The target was a BLUF domain-containing protein from Nioella sp.

Target sequence: MTAGSCPVVYQVLYASRTNPALPRTVDLDILHTAWERNNTMALTGFLMRIGERYFQLLEGPPEAVGEVMASIRADDRHSDVQVLSEGEADQRRFSKWLMAYEDASDDDEGRMLQGWPIAEGAAETIVGLMQKHARGRAPSDMLRKPMT

Starting binder sequence: SFLVDALKDFLDLAKKILKNPKKLSKEEKKAFKKEGKKAVDKYLDILFSFEEYKNLTEEEKKKIKELGKKAFEVYNFPEDGSEEELKDLLKEIN

Predicted structure:
């Protein structure tokens, strides 16, 4: 393996609460920041909004994930960051997207994620919902470079 | 083309964030249009940084941004345009 290749993928899934003082358009600002950062740091992920809650899976080189998680915890566009799952993985879950986005507030499954704090064991359900929304998408919600 | 496909993805994303435009006040629509057009500009600047697009002139970039902002408005606010108008705008970008 070369020094410029990182076979290890670190994944973090977290939940947080939206800032009620901010308009819904703040989601565009959050995504724009994530796209620029993730492109630079070789990160990928999925941001899902359900009502007044965010769920995000962030994945990539472990050091990059750690640095970004520190920034996420300090970001006042949301609060109450709760890490639901983290660890090394064999491969990325959302490798096609610098950061995909979905509002699942009107999904039946999304409505089941209403409690706070998020129930223990919910991580698999949340990732499954993210993956459900990711399937069948054209090259997505942004910022993939041309593959050729 | 990748540029058109990527722009379409952005337009769909903005529609998801907008959710139900009929519930927005006139002032909320104006604010969302303003912020969305700024976001189109920023997004296109990221795309223009790709090697395939580094040869675009500043005049070509400006034209594509103008078309992209019009496409955003037509796509997300049906009272401002039609699906056929959107197709024409996207084809011109190509």
């Amino acid at each position: 393996m070369t020094a410029g290749s990182c076979p290890v993928v670190y994944q973090v899934l977290y939940a947080s609460r939206t800032n009620p003082a901010l308009p819904r358009t703040v989601d565009l600002d959050i995504l724009h920041t994530a796209w620029e950062r993730n492109n630079t740091m070789a990160l990928t992920g999925f941001l899902m909004r359900i009502g007044e809650r965010y769920f995000q899976l962030l994945e990539g080189p472990p050091e990059a994930v750690g640095e970004v998680m520190a920034s996420i915890r300090a970001d006042d566009r949301h609060s109450d960051v709760q890490v639901l799952s983290e660890g090394e993985a064999d491969q990325r879950r959302f490798s096609k997207w610098l950061m995909a986005y979905e509002d699942a507030s009107d999904d039946d499954e999304g409505r089941m994620l209403q409690g706070w704090p998020i129930a223990e064991g919910a991580a698999e359900t949340i990732v499954g919902l993210m993956q459900k929304h990711a399937r069948g998408r054209a090259p997505s919600d942004m910022l993939r470079k041309p593959m050729t | 083309s990748f540029l058109v496909d990527a722009l379409k993805d952005f337009l769909d994303l903005a529609k998801k964030i907008l959710k139900n435009p009929k519930k927005l006040s006139k002032e909320e629509k104006k604010a969302f249009k303003k912020e969305g057009k700024k976001a189109v500009d920023k997004y296109l600047d990221i795309l223009f940084s790709f090697e395939e697009y580094k040869n675009l002139t500043e005049e070509e970039k400006k034209k594509i941004k103008e078309l992209g902002k019009k496409a955003f408005e037509v796509y997300n606010f049906p009272e401002d345009g039609s699906e056929e108008e959107l197709k024409d705008l996207l084809k011109e970008i190509n």

Every structure and every effect on binding described here was predicted by computation, and none was measured.

The first design made three edits to the binder: Lys16Asp, Ile17Phe and Pro78Leu. In helix 1, Lys16 had formed salt bridges with target Glu102 and Asp141, while Ile17 lay against target Asp27, Leu28 and Tyr101. Pro78, in a loop, had no lasting contact. The edits were predicted to destabilize the complex severely, and the starting binder remained the baseline. No reliable binding pose emerged. An acid facing acids and a ring too bulky for the isoleucine site were both plausible causes.

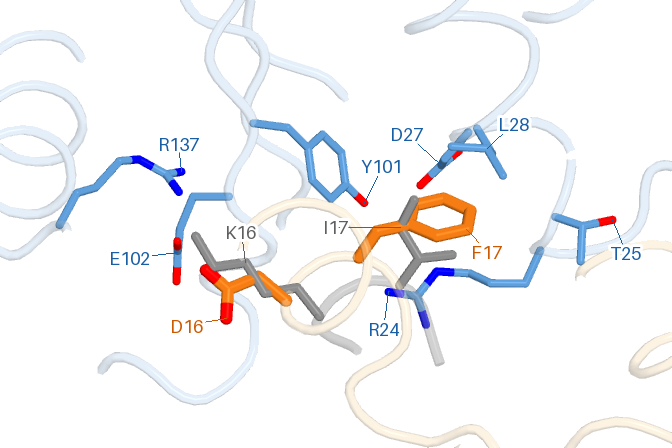
Ile17Phe and Lys16Asp are shown near target Arg24, Leu28, Tyr101 and Glu102, with old side chains gray, new ones orange and target residues blue. In every panel, a dashed line is a polar contact in that particular model; a bond that most other predictions lack is treated as absent in the text.

The second design combined Lys16Ser and Ile17Glu, at the same sites, with Phe32Tyr in helix 2, where phenylalanine had rested on target Thr25. A large destabilization was predicted, and the edits were dropped. The binder could not be placed with confidence. Burying a carboxylate beside target Leu28 and Asp27 may have been costly, though that edit was not isolated.

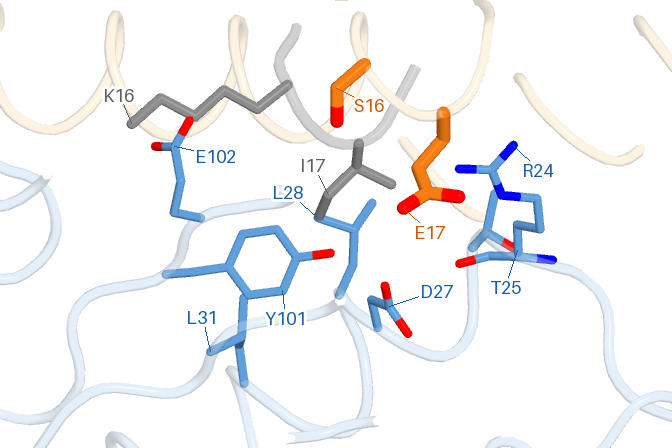
Ile17Glu and Lys16Ser appear with target Asp27, Leu28, Tyr101 and Glu102.

Phe2Tyr and Asp9Ser came next, both in helix 1. Phe2 had touched target Pro146, and Asp9 had met target Pro139 and Ser140, hydrogen bonding to the serine's backbone. The pair was predicted to stabilize the complex and entered the baseline. Tyr2 now lay against target Ser140, Ser9 against target Asp141, and binder Leu47 reached target Leu143. Removing a negative charge near Asp141 may have helped, but the two edits could not be separated.

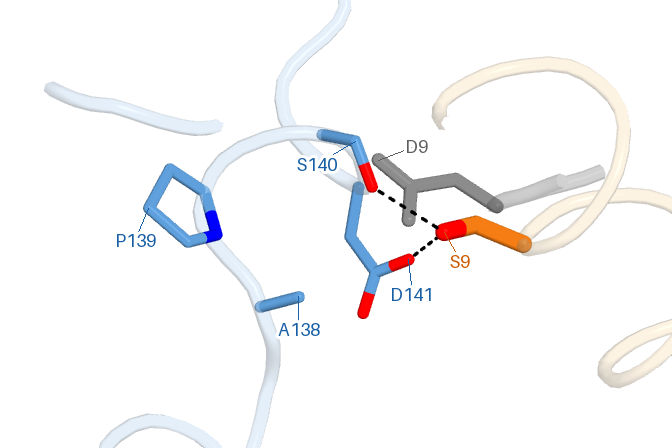
Asp9Ser is shown beside target Pro139, Ser140 and Asp141.

The fourth design carried only Glu35Arg, in helix 2. The glutamate had touched target Thr25 and, in the starting complex, sat close to target Asp29. This edit was predicted to stabilize the complex and was kept. Arg35 formed a salt bridge with Asp29, hydrogen bonded to Thr25 and also contacted target Val26, while binder Ser9 lost its packing with target Asp141 and binder Ile17 with target Arg24. The likely gain came from turning repulsion into attraction, using a side chain long enough to lie along the target helix.

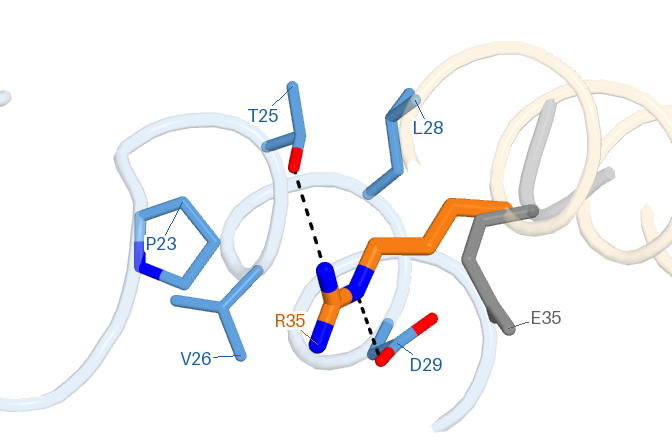
Glu35Arg is drawn with target Thr25, Val26 and Asp29.

Lys16Asp was then tried alone. The baseline lysine paired with target Glu102 but also lay near the positive target Arg137. The prediction was a less stable complex, so lysine stayed. Asp16 made no persistent contact, and its short, negative side chain probably suited the acidic surface around target Glu102 and Asp103 poorly.

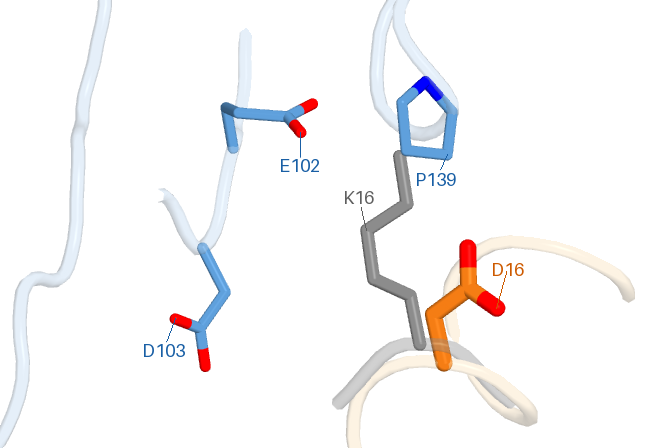
Lys16Asp appears alongside target Glu102, Asp103 and Pro139.

The sixth design combined Asp5Gln, Ala6Phe and Arg35Lys. Asp5 and Ala6, in helix 1, had only grazed target Ser140, whereas Arg35 held target Thr25, Val26 and Asp29. Together the edits were predicted to destabilize the complex, and the baseline stood. Gln5 settled against Ser140, and Phe6 made only glancing contacts. Lys35 retained the salt bridge but lost Thr25 and Val26, which suggested that arginine's broad, hydrogen-bonding head offered more than charge, although the other edits may have contributed.

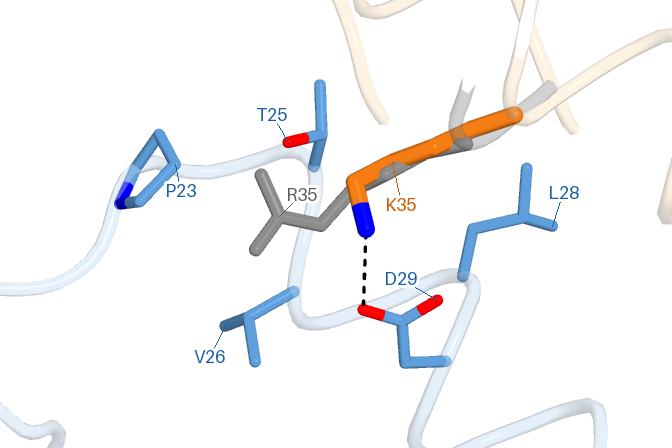
Arg35Lys is shown with target Thr25, Val26 and Asp29.

Phe10Tyr, Tyr43Phe and Leu47Lys followed. Phe10 in helix 1 had contacted target Leu28 and Trp35, and Tyr43 in helix 2 had contacted target Trp35 and Met142. Leu47 by then had no regular partner. The design was predicted to destabilize the complex greatly and was set aside. With no dependable pose, the cause stayed uncertain, but adding a hydroxyl and a charge around a hydrophobic patch could have disturbed its packing.

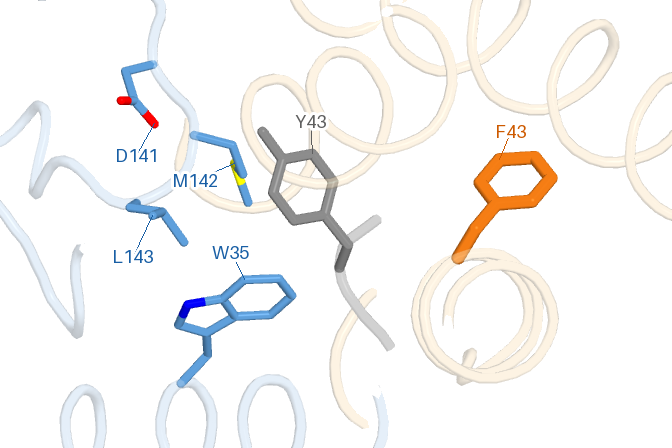
Tyr43Phe is laid onto the earlier design's pose, near target Trp35, Met142 and Leu143.

The eighth design paired Leu18Tyr in helix 1 with Ile46Val in helix 2. Leu18 had brushed target Thr25, and Ile46 had lain on target Trp35 and Glu36. These edits were predicted to destabilize the complex and were not kept. Tyr18 packed against Thr25, and Val46 added target Asn39 and Leu143 to its neighbours, while binder Arg35 lost target Val26 and binder Lys19 lost target Arg24. These mixed changes did not clearly explain the result.

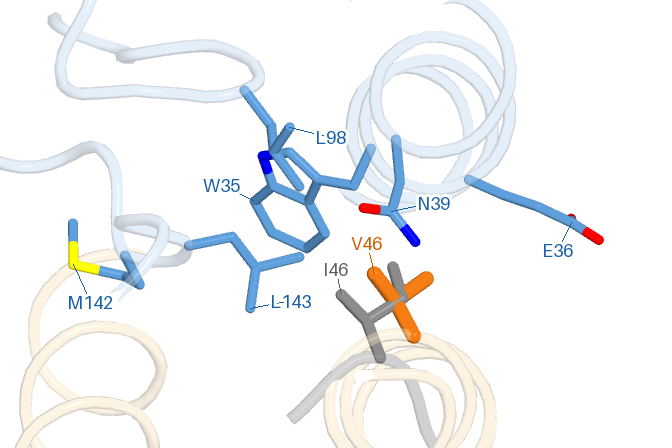
Ile46Val is drawn among target Trp35, Glu36, Asn39 and Leu143.

Ser9Thr and Lys38Glu altered two lightly engaged residues. Ser9 had skimmed target Ser140, Asp141 and Met142, and Lys38, in helix 2, had just reached target His32. Destabilization was predicted, leaving the baseline as it was. Thr9 sat more closely on Ser140 and Asp141, Glu38 found no partner, and binder Arg35 lost its packing with target Thr25 and Val26. The new acid, one turn from Arg35, might have drawn that side chain aside.

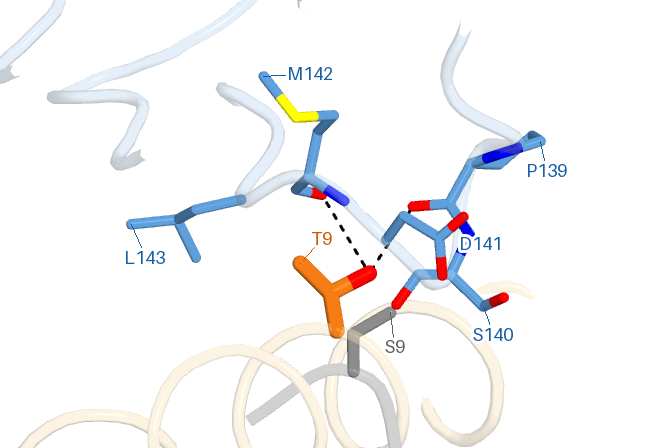
Ser9Thr appears beside target Ser140, Asp141 and Met142.

The tenth design introduced Lys16Tyr, Lys19His and Phe32His. Lys16 had paired with target Glu102, the loop residue Lys19 had bridged to target Asp103 while lying against target Arg24, and Phe32 had covered target Thr25 and Leu28. The combination was predicted to destabilize the complex and was discarded. Tyr16 lay along target Tyr101 to Asp103, hydrogen bonding to Glu102 and the backbone of Asp103. However, His19 lost hold of the target and His32 kept only Thr25, losses that may have outweighed the new bonds.

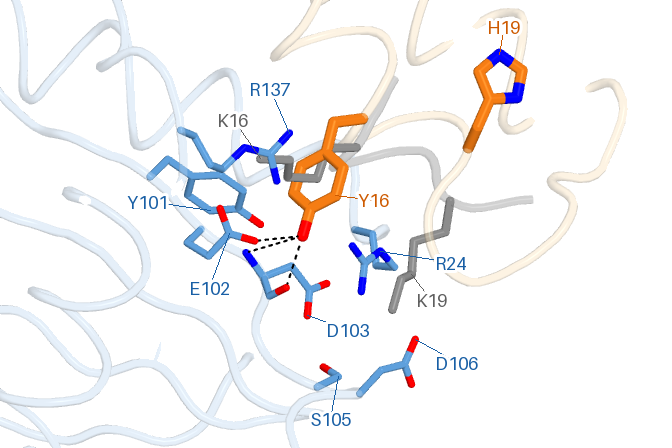
Lys16Tyr and Lys19His are shown with target Arg24, Tyr101, Glu102 and Asp103.

Lys16Ile and Phe32His revisited the residues facing target Glu102 and target Thr25 and Leu28, respectively. Predicted stability was essentially unchanged, and the baseline was retained. Ile16 only brushed target Arg24, Tyr101 and Asp103, while His32 kept both of phenylalanine's partners. The salt bridge at position 16 thus seemed dispensable, so the earlier aspartate had probably done more than remove it. The result also cast suspicion on Tyr16 or His19 in the preceding design.

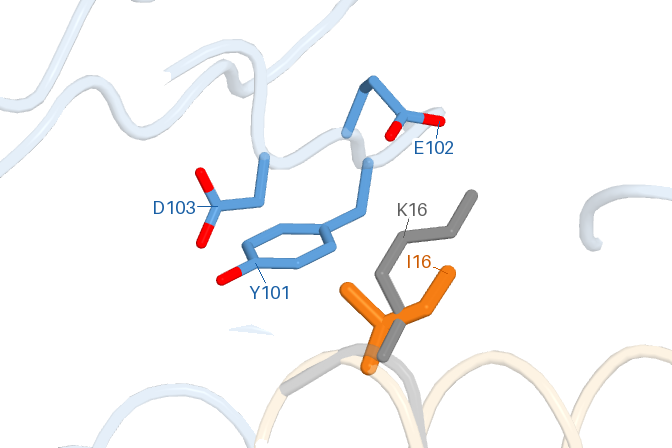
Lys16Ile is drawn near target Tyr101, Glu102 and Asp103.

The twelfth design contained Asp5Tyr, Ala6Met and Lys19Trp. The first two positions had grazed target Ser140, and Lys19 had engaged target Arg24 and Asp103. The edits were predicted to destabilize the complex, and none was carried forward. Tyr5 reached target Pro139 and Met6 reached target Met142 and Leu143, but Trp19 merely skimmed target Arg24 and Asp106. Losing a flexible, positive side chain beside the acidic patch was again a possible cause.

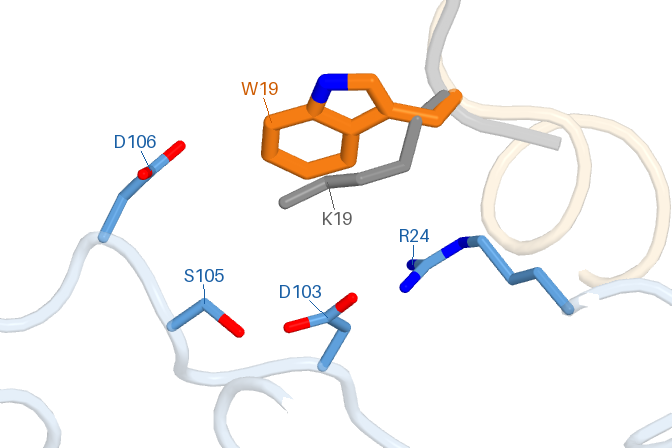
Lys19Trp appears with target Arg24, Asp103 and Asp106.

Tyr2Ile, alone, replaced the ring that lay on target Ser140. It was predicted neither to stabilize nor to destabilize the complex appreciably, and tyrosine stayed. Ile2 made no sustained contact, while binder Phe50 gained target Lys145 and binder Phe10 lost target Leu28. The ring at this end of helix 1 apparently contributed little.

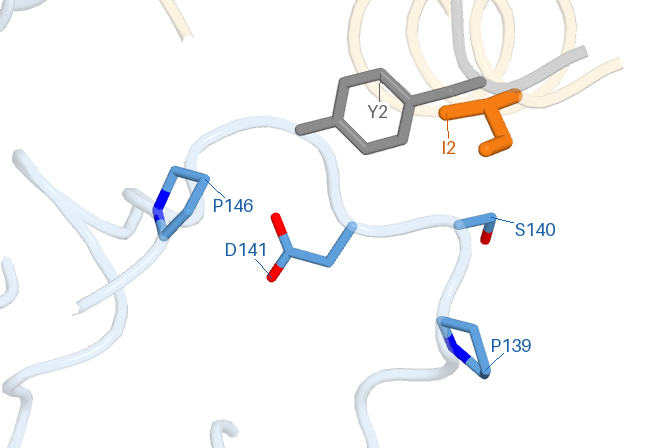
Tyr2Ile is shown near target Pro139, Ser140 and Pro146.

The fourteenth design brought together Asp12Lys, Ala31Asp and Tyr43Leu. Asp12 in helix 1 and Ala31 in helix 2 had lacked regular partners, and Tyr43 had rested on target Trp35 and Met142. Predicted to stabilize the complex, this design became the baseline. Asp31 hydrogen bonded to target Thr25, Leu43 fitted against target Trp35 and Leu143, and Lys12 stayed free. Binder Tyr2 gained a hydrogen bond to the backbone of target Arg144, while binder Lys19 lost its bridge to target Asp103, which therefore seemed inessential. The added hydrogen bonds and a compact hydrophobic side chain beside Trp35 may each have helped.

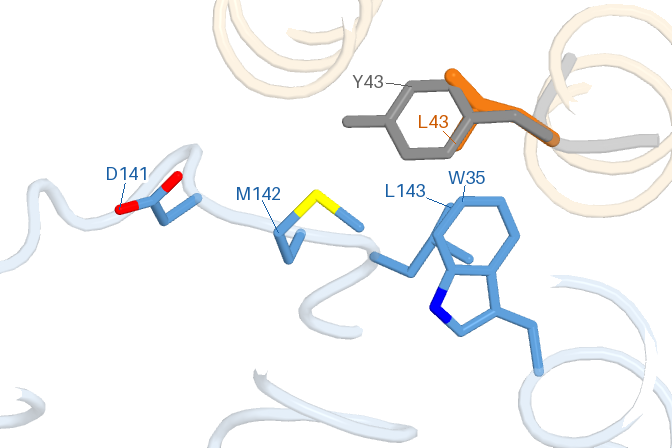
Tyr43Leu is drawn with target Trp35, Met142 and Leu143.

Next came Lys8Leu, Leu18Val and Val74Ala. Leu18 had lightly touched target Thr25, whereas Lys8 in helix 1 and Val74 in helix 3 had no consistent contact. The edits were predicted to stabilize the complex, and all three joined the baseline. The new side chains engaged the target no more than the old ones. Binder Tyr2 lost its recent hydrogen bond, and binder Ile46 and Leu47 lost target Leu143. The contacts did not account for the gain.

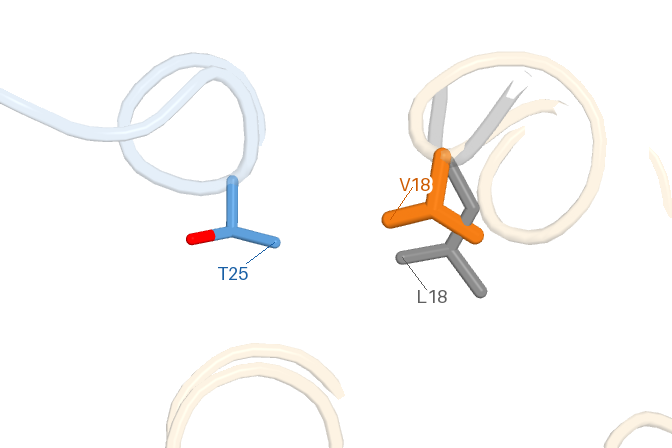
Leu18Val appears beside target Thr25.

The sixteenth design made the edits Phe32Leu, Ser49Thr and Phe50Asn. Phe32 had covered target Thr25 and Leu28, Ser49 at the end of helix 2 had grazed target Asn39, and Phe50 in the following loop had lain against target Arg144 and Lys145. The complex was predicted to be destabilized, so the baseline held. Leu32 kept only Thr25, and neither Thr49 nor Asn50 stayed in contact. Reduced nonpolar packing at either phenylalanine site was a likely reason.

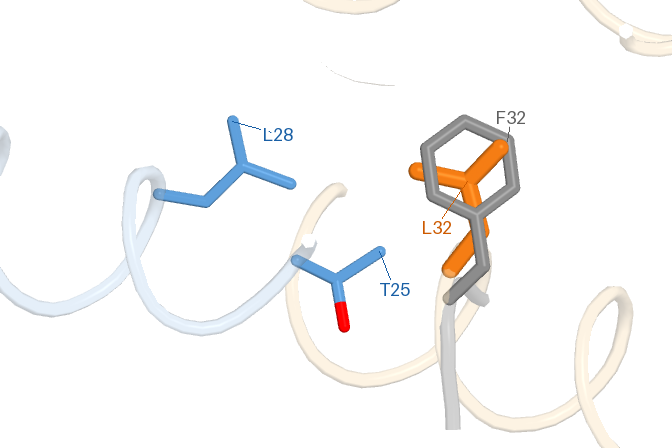
Phe32Leu is shown with target Thr25 and Leu28.

Tyr2Thr, Phe10Lys and Arg35Glu formed the seventeenth design. Tyr2 had loosely skirted target residues between Pro139 and Arg144, Phe10 had sat on target Leu28 and Trp35, and Arg35 had engaged target Thr25, Val26, Leu28 and Asp29. The edits were predicted to destabilize the complex strongly and were rejected. The binder shifted, leaving Thr2 without a partner, Lys10 against target Met142 and Glu35 scarcely reaching Thr25. Binder Asp31 also lost its hydrogen bond. A charge in the hydrophobic patch and the return of an acid near Asp29 probably both played a part.

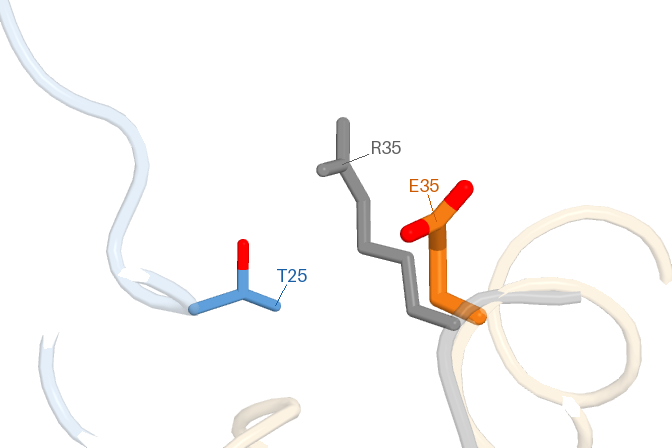
Arg35Glu is shown near target Thr25, with the old binder laid onto the new pose.

The best design overall was the fifteenth, predicted to form a far more stable complex than the starting binder, with a confidently modelled interface. It carried Phe2Tyr, Lys8Leu, Asp9Ser, Asp12Lys, Leu18Val, Ala31Asp, Glu35Arg, Tyr43Leu and Val74Ala.

Final binder sequence: SYLVDALLSFLKLAKKIVKNPKKLSKEEKKDFKKRGKKAVDKLLDILFSFEEYKNLTEEEKKKIKELGKKAFEAYNFPEDGSEEELKDLLKEIN

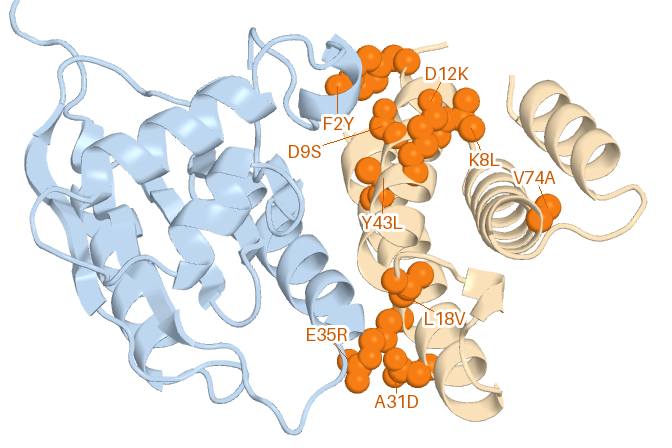
The whole final complex is shown with the target pale blue, the binder pale orange and side chains that differ from the start as orange spheres.

The predictions favored a binder whose first two helices presented a hydrophobic face to target Leu28, Leu31, Trp35 and Tyr101. Binder Phe10, Leu13, Ile17, Phe32, Leu43 and Ile46 supplied that face, and Phe50 extended the packing to target Arg144 and Lys145. Around it, the clearest preference was for arginine at binder position 35, pairing with target Asp29 and hydrogen bonding to target Thr25. Support was less direct for binder Asp31 bonding to target Thr25, a small neutral Ser9 bonding to target Asp141, and Lys42 pairing with target Glu36. Binder position 2 tolerated isoleucine, as did position 16 when accompanied by histidine at 32.

The predictions argued most directly against acids at binder positions 16 and 35, both of which faced target acids. On the weaker evidence of combined edits, they also disfavored charged or larger residues at positions 10 and 17, ring-bearing replacements for Lys19, and giving up Phe32 and Phe50 together. Extra bulk at positions 5, 6 and 18 added contacts, but only in designs predicted to be less stable.